Designing a minibinder against Paenibacillus CcmA

The binding site on CcmA, a cell shape determination protein from Paenibacillus, posed a problem of mixed chemistry. Exposed leucines and glycine-containing loops lay among acidic and basic side chains, so a binder had to cover nonpolar surface while accommodating charges of both signs. All gains, losses and neutral effects described here, like the structures behind them, were computed rather than measured.

Target sequence: MVQHDQDILDASNGMPLKVKGSLTKREDVRRTSVEVVGYLRVLGSMTTSKLKVLGDCSIRNQCQATQVENLGSLRVHCLQAGRVTSLGYLSVSKKAAAGCFQAEGAVRIESLIASESIDIRLSSICRVGTMKAGGNITVRPFSRPFNFFMRPFLRLRCESVQGVNVTLCQTEAKLVCGEEIIIGPGCTIQEVRYSKSLQTDPGSYVENAVLLEK

Starting 72-residue binder: DEEEEFEAIEKLYDALYRRALNSFMKKKLKELEEEGGDEDEKEERLKSAIRKFRPIFGPVFNSLVEAFKKKN

Predicted complex (target, then binder):
């Protein structure tokens, strides 16, 4: 009896899930892959190897994956993945933990931690409470000239940023910490703490810069 | 007070952005399915279209901010 129940759950966990219409799952979702073309709402948690969102996906609790690719709208309470790429709308109301995090769309995350890197290309208004990476943090400007009238709206708002090599543009932050820090155009930062080097664009404002000593 | 008003504008912008994005994605996915062809090429065209869509929506935010300022 118990073995039979486990076999059923194992077989279900081995199956891909593709949602083309509208689907609400009242229980946890455990699948080898999940692709959302339409609308998926999970009232529990999700465990998958690969999550691909082209439509609208909402997960009430946690999502654990190896890879997340969001081209549409993804909203989740907590997210843990090896790799996260988002071109659409990504909202993580509590904590997002990744190895590598890459975003080009709108981002709303209270706490973002990446063991390796964070790469954000500003194409919308982004808000991240705390941003921490084990390696590089890069915030890139939108590079297409025909959209230069929209540059004042392409901002990243953070409380704190901590990484090794940190390169920012169009960022408002209270605290930025790192070893080698490059503050590009359009930034307003209250304090920068660096251990190796700091470069600041003339078009940006850093209220206080502190060289960390040993 | 002013910070609360800005947060309200951001929430409205997010809702409008998500609705516009979802509508755009629905239409674009239908077009790409009707065209057929290589799935990898379709995905790259979808990503390119999304990148072109996002900057167009920037003026909506500015309009909301300006409307809010005139109200005060």
């Amino acid at each position: 009896m118990v073995q039979h129940d486990q076999d059923i759950l194992d077989a279900s966990n081995g199956m891909p899930l593709k949602v083309k219409g509208s689907l609400t799952k009242r229980e946890d979702v455990r699948r080898t892959s999940v692709e959302v073309v339409g609308y998926l709402r999970v009232l529990g948690s999700m465990t998958t190897s690969k999550l691909k969102v082209l439509g609208d996906c909402s997960i009430r609790n946690q999502c654990q994956a190896t890879q997340v690719e969001n081209l549409g709208s993804l909203r989740v309470h907590c997210l843990q993945a090896g790799r996260v790429t988002s071109l659409g709308y990504l909202s993580v109301s509590k904590k997002a933990a990744a190895g590598c995090f890459q975003a080009e769309g709108a981002v709303r995350i209270e706490s973002l931690i990446a063991s390796e890197s964070i790469d954000i290309r500003l194409s919308s208004i982004c808000r991240v409470g705390t941003m921490k990476a084990g390696g590089n943090i890069t915030v890139r400007p939108f590079s297409r000239p025909f959209n230069f009238f929209m540059r004042p709206f392409l901002r990243l708002r953070c409380e704190s940023v901590q990484g090794v090599n940190v390169t920012l543009c169009q960022t408002e932050a209270k605290l930025v910490c790192g070893e080698e820090i490059i503050i590009g155009p359009g930034c307003t930062i209250q304090e920068v703490r660096y251990s190796k080097s700091l470069q600041t664009d003339p078009g940006s404002y850093v209220e206080n810069a502190v060289l960390l000593e040993k | 007070d002013e910070e609360e008003e800005f947060e309200a504008i951001e929430k409205l912008y997010d809702a409008l952005y998500r609705r516009a994005l979802n509508s755009f994605m629905k239409k674009k996915l239908k077009e790409l399915e009707e065209e057929g062809g290589d799935e990898d090429e379709k995905e790259e065209r979808l990503k390119s279209a999304i990148r072109k869509f996002r900057p167009i929506f920037g003026p909506v935010f500015n309009s909301l901010v300006e409307a809010f300022k005139k109200k005060n």

The binder met the site with two helices. Each step mutated the current lead, meaning the best design up to that point, and was judged against it.

Step 1. E10D shortened a helix 1 glutamate that formed a salt bridge with target R127. The mutation was predicted to be neutral and was not kept. D10 paired with both R108 and R127 of the target, but binder F61 lost its contact with target I125. Preserving the charge may have mattered more than length.

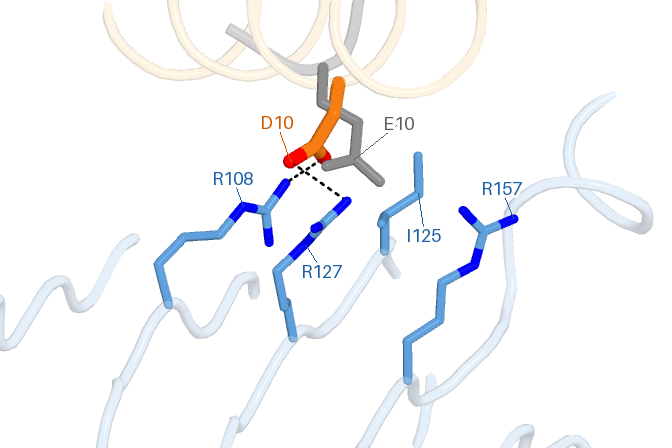
E10D near target R108, I125, R127 and R157, with the old side chain in gray, the new one in orange and target residues in blue. In every panel, a dashed line is a polar contact in that particular model; the text counts only contacts that most of the models share.

Step 2. R18Y replaced a helix 1 arginine that lay against target Y89, close to the like charge of target R75. Computed binding hardly moved, and the lead stood. Y18 hydrogen-bonded to target D56 and R75, while binder F6 lost contact with target R157, so gains and losses may have cancelled.

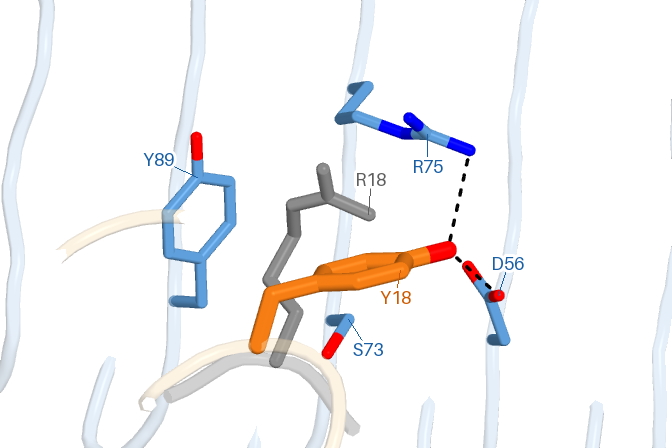
R18Y with target D56, S73, R75 and Y89.

Step 3. L46A trimmed a helix 2 leucine that rested on target L71. Predicted affinity was lower, so leucine stayed. Alanine scarcely reached target L54 and L71, and binder M25 lost its packing against both, suggesting that L46 helped to seat the binder on this nonpolar patch.

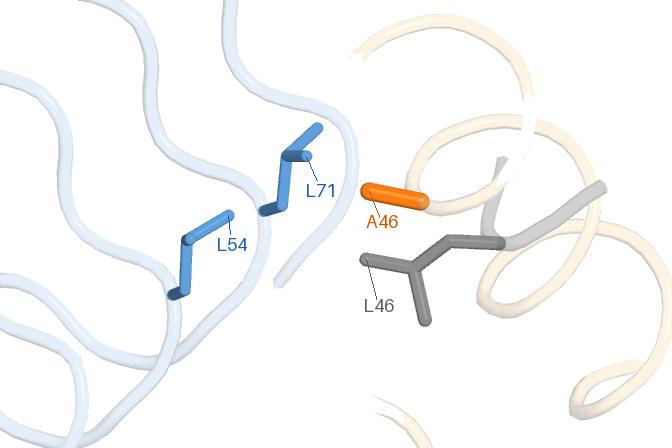
L46A beside target L54 and L71.

Step 4. M25Y put an aromatic ring in helix 1 where methionine had touched target L54 and L71. Computed binding went down sharply, and the mutation was dropped. Y25 lay against target L54 and G55 but no longer met L71. The rigid ring was probably too bulky for a space that flexible methionine could fit.

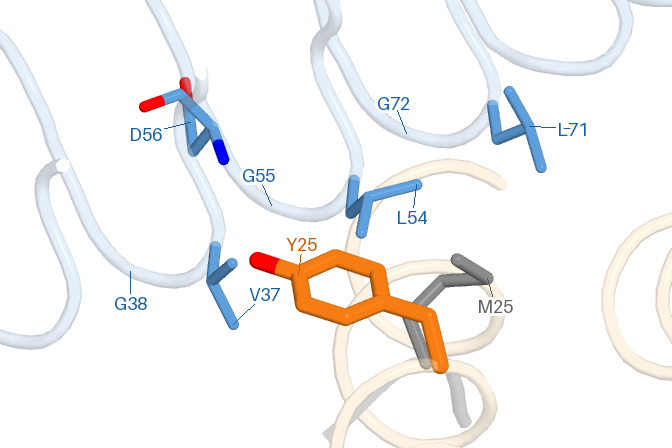
M25Y among target residues including L54, G55, L71 and G72.

Step 5. E10Y, D14E, L21F and I50F were made together. Binder E10 and D14 had paired with target R127 and R108, respectively, L21 had covered target G72 and G88, and I50 had met target L71 and L87. The variant came out far behind in the prediction and was discarded. No reliable binding arrangement emerged. Lost charge and crowding by the rings were plausible causes, but could not be separated.

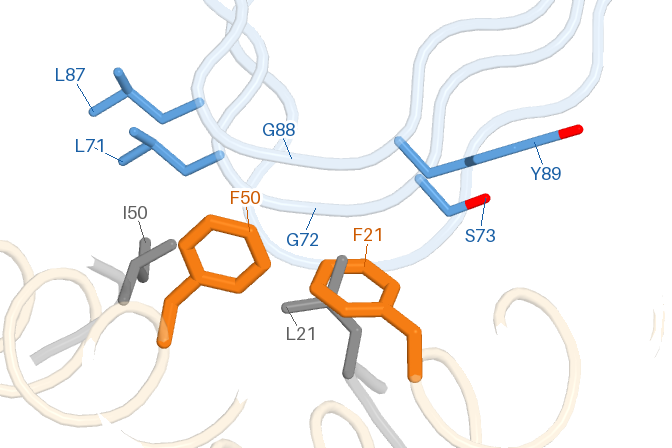
L21F and I50F with target L71, G72, S73, L87, G88 and Y89.

Step 6. I56V removed a methyl group from a helix 2 residue with no lasting target contact. Predicted affinity was essentially unchanged, and isoleucine was retained. Valine made no consistent contact either, which probably explained the tolerance.

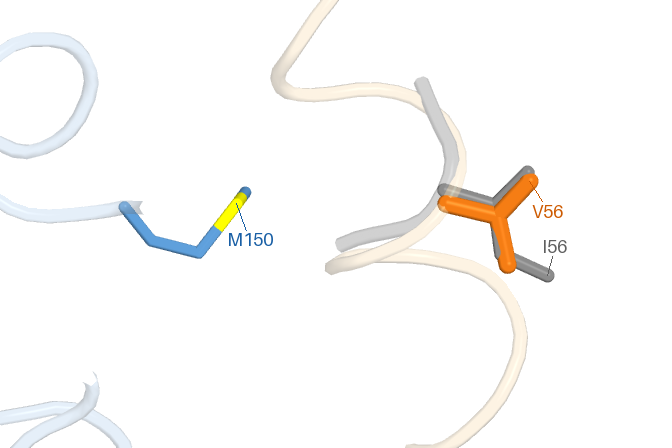
I56V shown with target M150.

Step 7. R18F exchanged the arginine beside target R75 and Y89 for phenylalanine. This was predicted to diminish binding and was not adopted. F18 lay against target S73, R75 and Y89 without the hydrogen bonds that tyrosine had made. A ring lacking the hydroxyl seemed less suited to these polar surroundings.

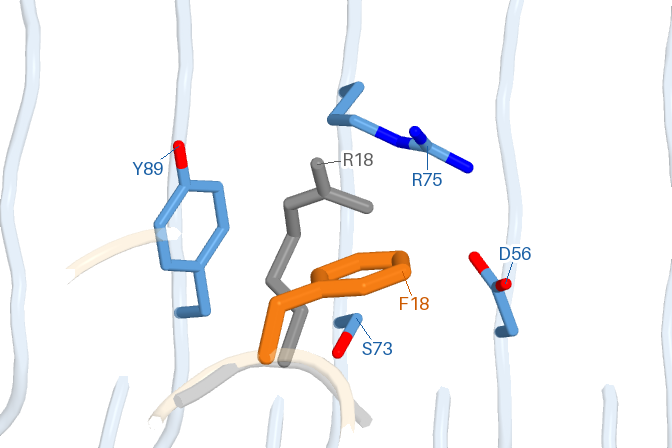
R18F near target D56, S73, R75 and Y89.

Step 8. D14Q, Y17V, R18M and R51P were combined. Binder D14, Y17 and R18 had all touched target Y89, Y17 had also met target A106, and D14 and R51 had formed salt bridges with target R108 and E104, respectively. Predicted affinity was far lower, and the set was rejected. The complex could not be modelled with confidence. Both salt bridges were forfeited and proline may have distorted helix 2, though no single cause was isolated.

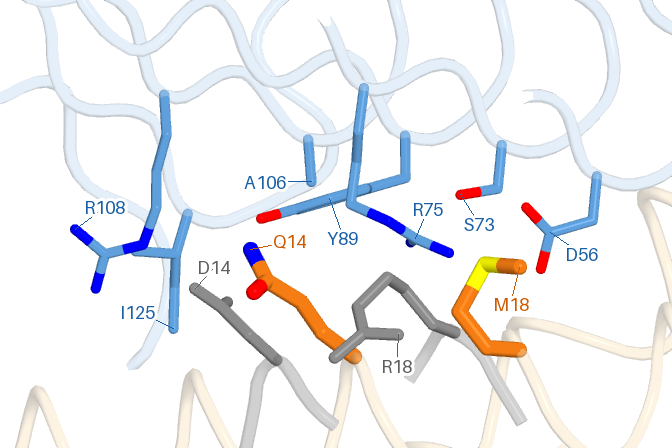
R18M and D14Q with target residues including R75, Y89, A106 and R108.

Step 9. L29I changed the branching of a helix 1 residue that touched target L54. The prediction placed it level with the current lead, which was retained. Isoleucine reached target V37 as well as L54, suggesting that either aliphatic shape could serve here.

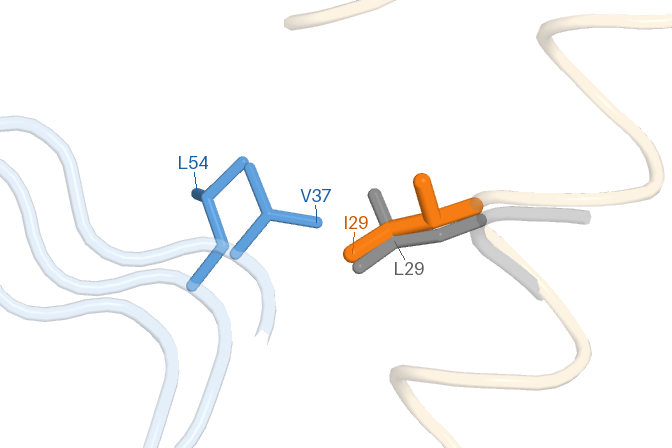
L29I beside target V37 and L54.

Step 10. R18H substituted histidine for the arginine next to target R75 and Y89. It was predicted to be deleterious and was set aside. H18 hydrogen-bonded to target D56 and S73 and still touched Y89, so the contacts did not readily explain the loss. Of the three rings, only the tolerated tyrosine had hydrogen-bonded to target R75.

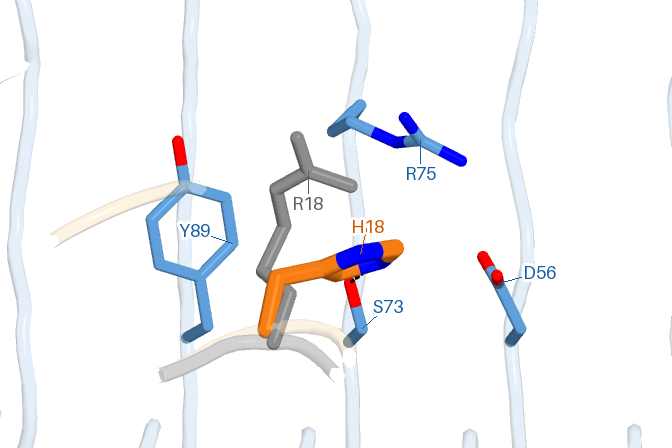
R18H among target D56, S73, R75 and Y89.

Step 11. M25L replaced the methionine on target L54 and L71 with a shorter, branched side chain. Computed binding went up, and this variant became the current lead. L25 only grazed target L54, L71 and G72, while binder E10 gained a salt bridge to target R108 and binder N22 a hydrogen bond to target S73. Taken with M25Y, this suggested that a compact residue let the rest of helix 1 settle more favorably.

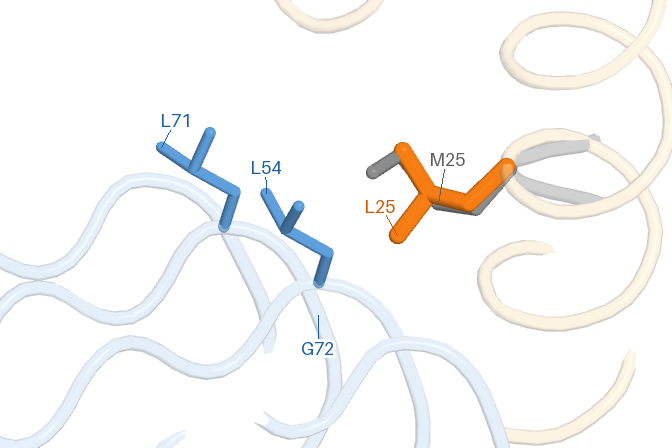
M25L with target L54, L71 and G72.

Step 12. Y13L, R18G, L46I and I50D came next. In the current lead, Y13 hydrogen-bonded to target S124, R18 paired with target D56, L46 brushed target L54 and L71, and I50 covered target L71 and L87. The combination was predicted to diminish binding greatly and was dropped. No dependable structure was obtained. A carboxylate facing leucines and a glycine within a helix were both possible liabilities.

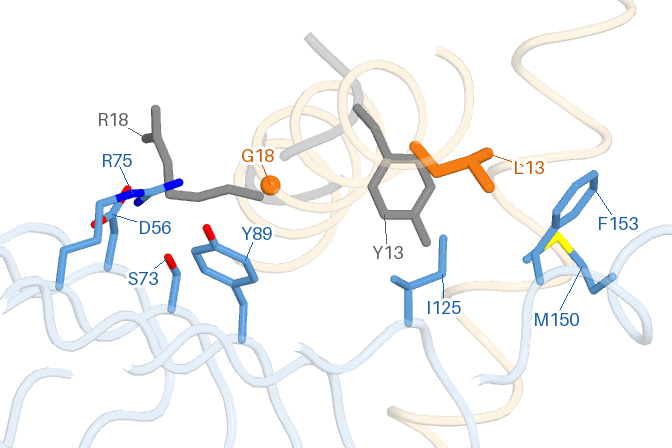
R18G and Y13L with target residues including D56, R75, Y89, I125 and F153.

Step 13. E10I, D14G, L21R and K52L were introduced at once. The two binder acids had between them engaged target R108 and R127, L21 had lain over target G72 and G88, and binder K52 had just reached target R144. Computed binding went down steeply, leaving the lead unchanged. The binder's position was uncertain, but removing both acids and directing arginine at a closely covered surface could each have contributed.

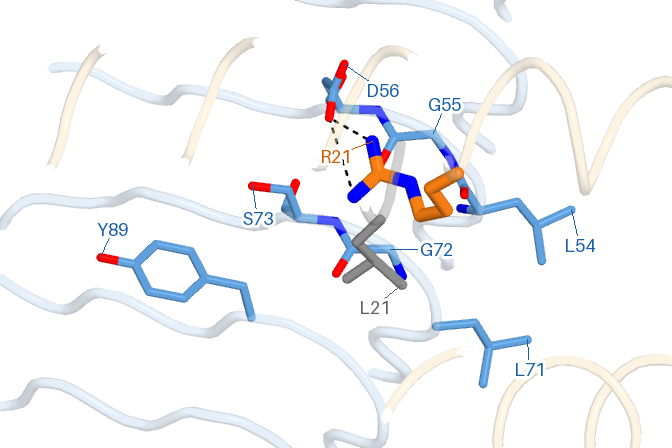
L21R near target residues including L54, D56, L71, G72 and Y89.

Step 14. G58N added a side chain in helix 2 where glycine had made only glancing contact with target F153. It was predicted to boost binding and joined M25L in the current lead. N58 hydrogen-bonded to the backbone of target S123 and rested against target M150, although binder R54 lost a hydrogen bond to the target E104 backbone. The new contacts probably helped, and replacing glycine may also have steadied the helix.

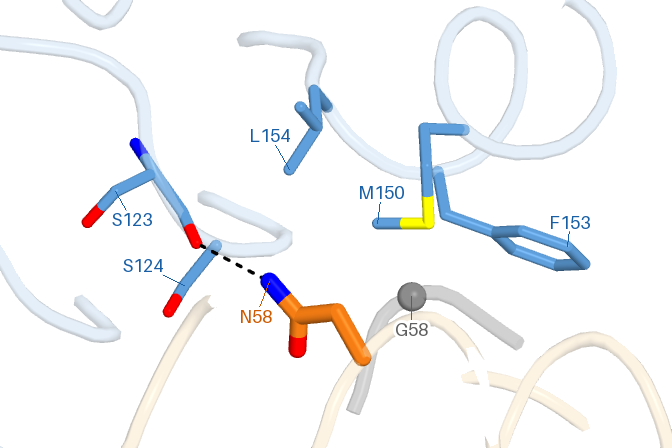
G58N with target S123, S124, M150, F153 and L154.

Step 15. R18K, R51Y, R54Q and N62S were applied together. Binder R18 had paired with target D56, and R51 and R54 with target E104. R54 had also hydrogen-bonded to target S123 and the L87 backbone, while N62 had touched target F149 and F153. The set was predicted to be strongly deleterious and was rejected. K18 remained near target R75, and Y51, Q54 and S62 touched target E104, S123 and M150, respectively. The three salt bridges and both hydrogen bonds were gone, a likely collective cause.

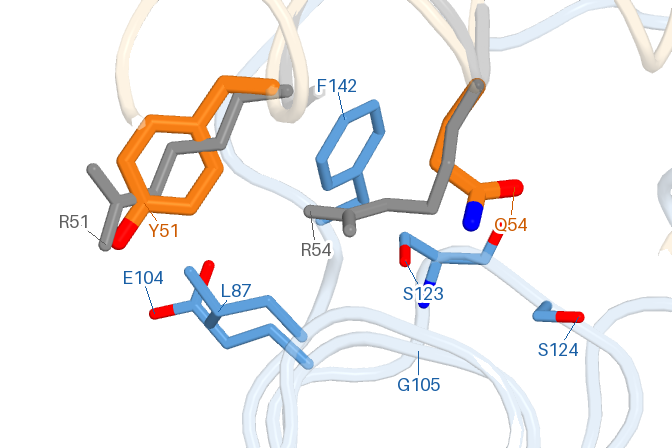
R54Q and R51Y with target L87, E104, G105, S123, S124 and F142.

Step 16. R18D, N22V, R54Y and P59H were combined. Binder R18 had paired with target D56 while close to target R75, and N22 had hydrogen-bonded to target D56 and S73. Binder R54 had engaged target L87, E104 and S123, and P59 had touched target M150. The variant came out ahead in the prediction and became the current lead. D18 formed a salt bridge with target R75. Y54 kept the hydrogen bond to the target L87 backbone and spread over target E104, G105, S123 and F142, whereas V22 and H59 made only marginal contact. Charge reversal and broader packing may have outweighed the lost polar bonds, but none of these mutations was tested alone.

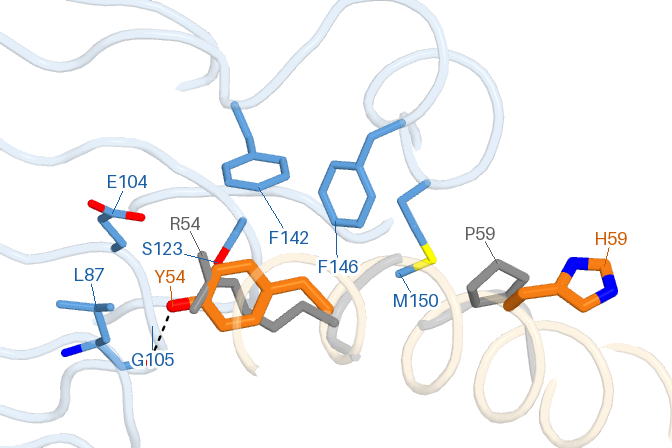
R54Y and P59H with target L87, E104, G105, S123, F142, F146 and M150.

The best design came from step 16 and carried R18D, N22V, M25L, R54Y, G58N and P59H. Its predicted affinity was far higher than that of the starting binder, and its interface was modelled with confidence.

Final binder: DEEEEFEAIEKLYDALYDRALVSFLKKKLKELEEEGGDEDEKEERLKSAIRKFYPIFNHVFNSLVEAFKKKN

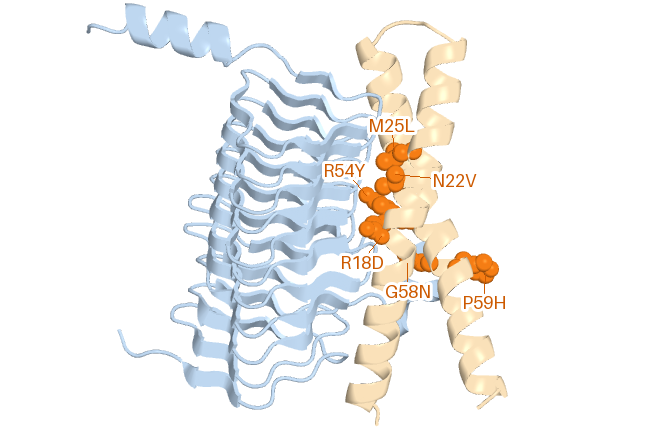
The final complex, with the target in pale blue, the binder in pale orange and side chains that differ from the start as orange spheres.

The predictions favored a binder with an aliphatic center: L21 over target G72 and G88, and L29, L46 and I50 on the patch formed by target L54, L71 and L87, with a compact leucine at position 25. Around it they favored complementary charges, with binder acids at 10, 14 and 18 facing target R127, R108 and R75, and binder E43, K47 and R51 meeting target K52, E69 and E104. Binder Y13, Y17 and Y54 supplied broad packing, and Y54 and N58 hydrogen-bonded to the target backbone, although support for D18 and Y54 came only from a combined step. The predictions disfavored tyrosine at 25, alanine at 46, and phenylalanine or histidine at 18. They also went strongly against combinations that put rings or charges in the center, or that stripped away salt bridges without making new ones.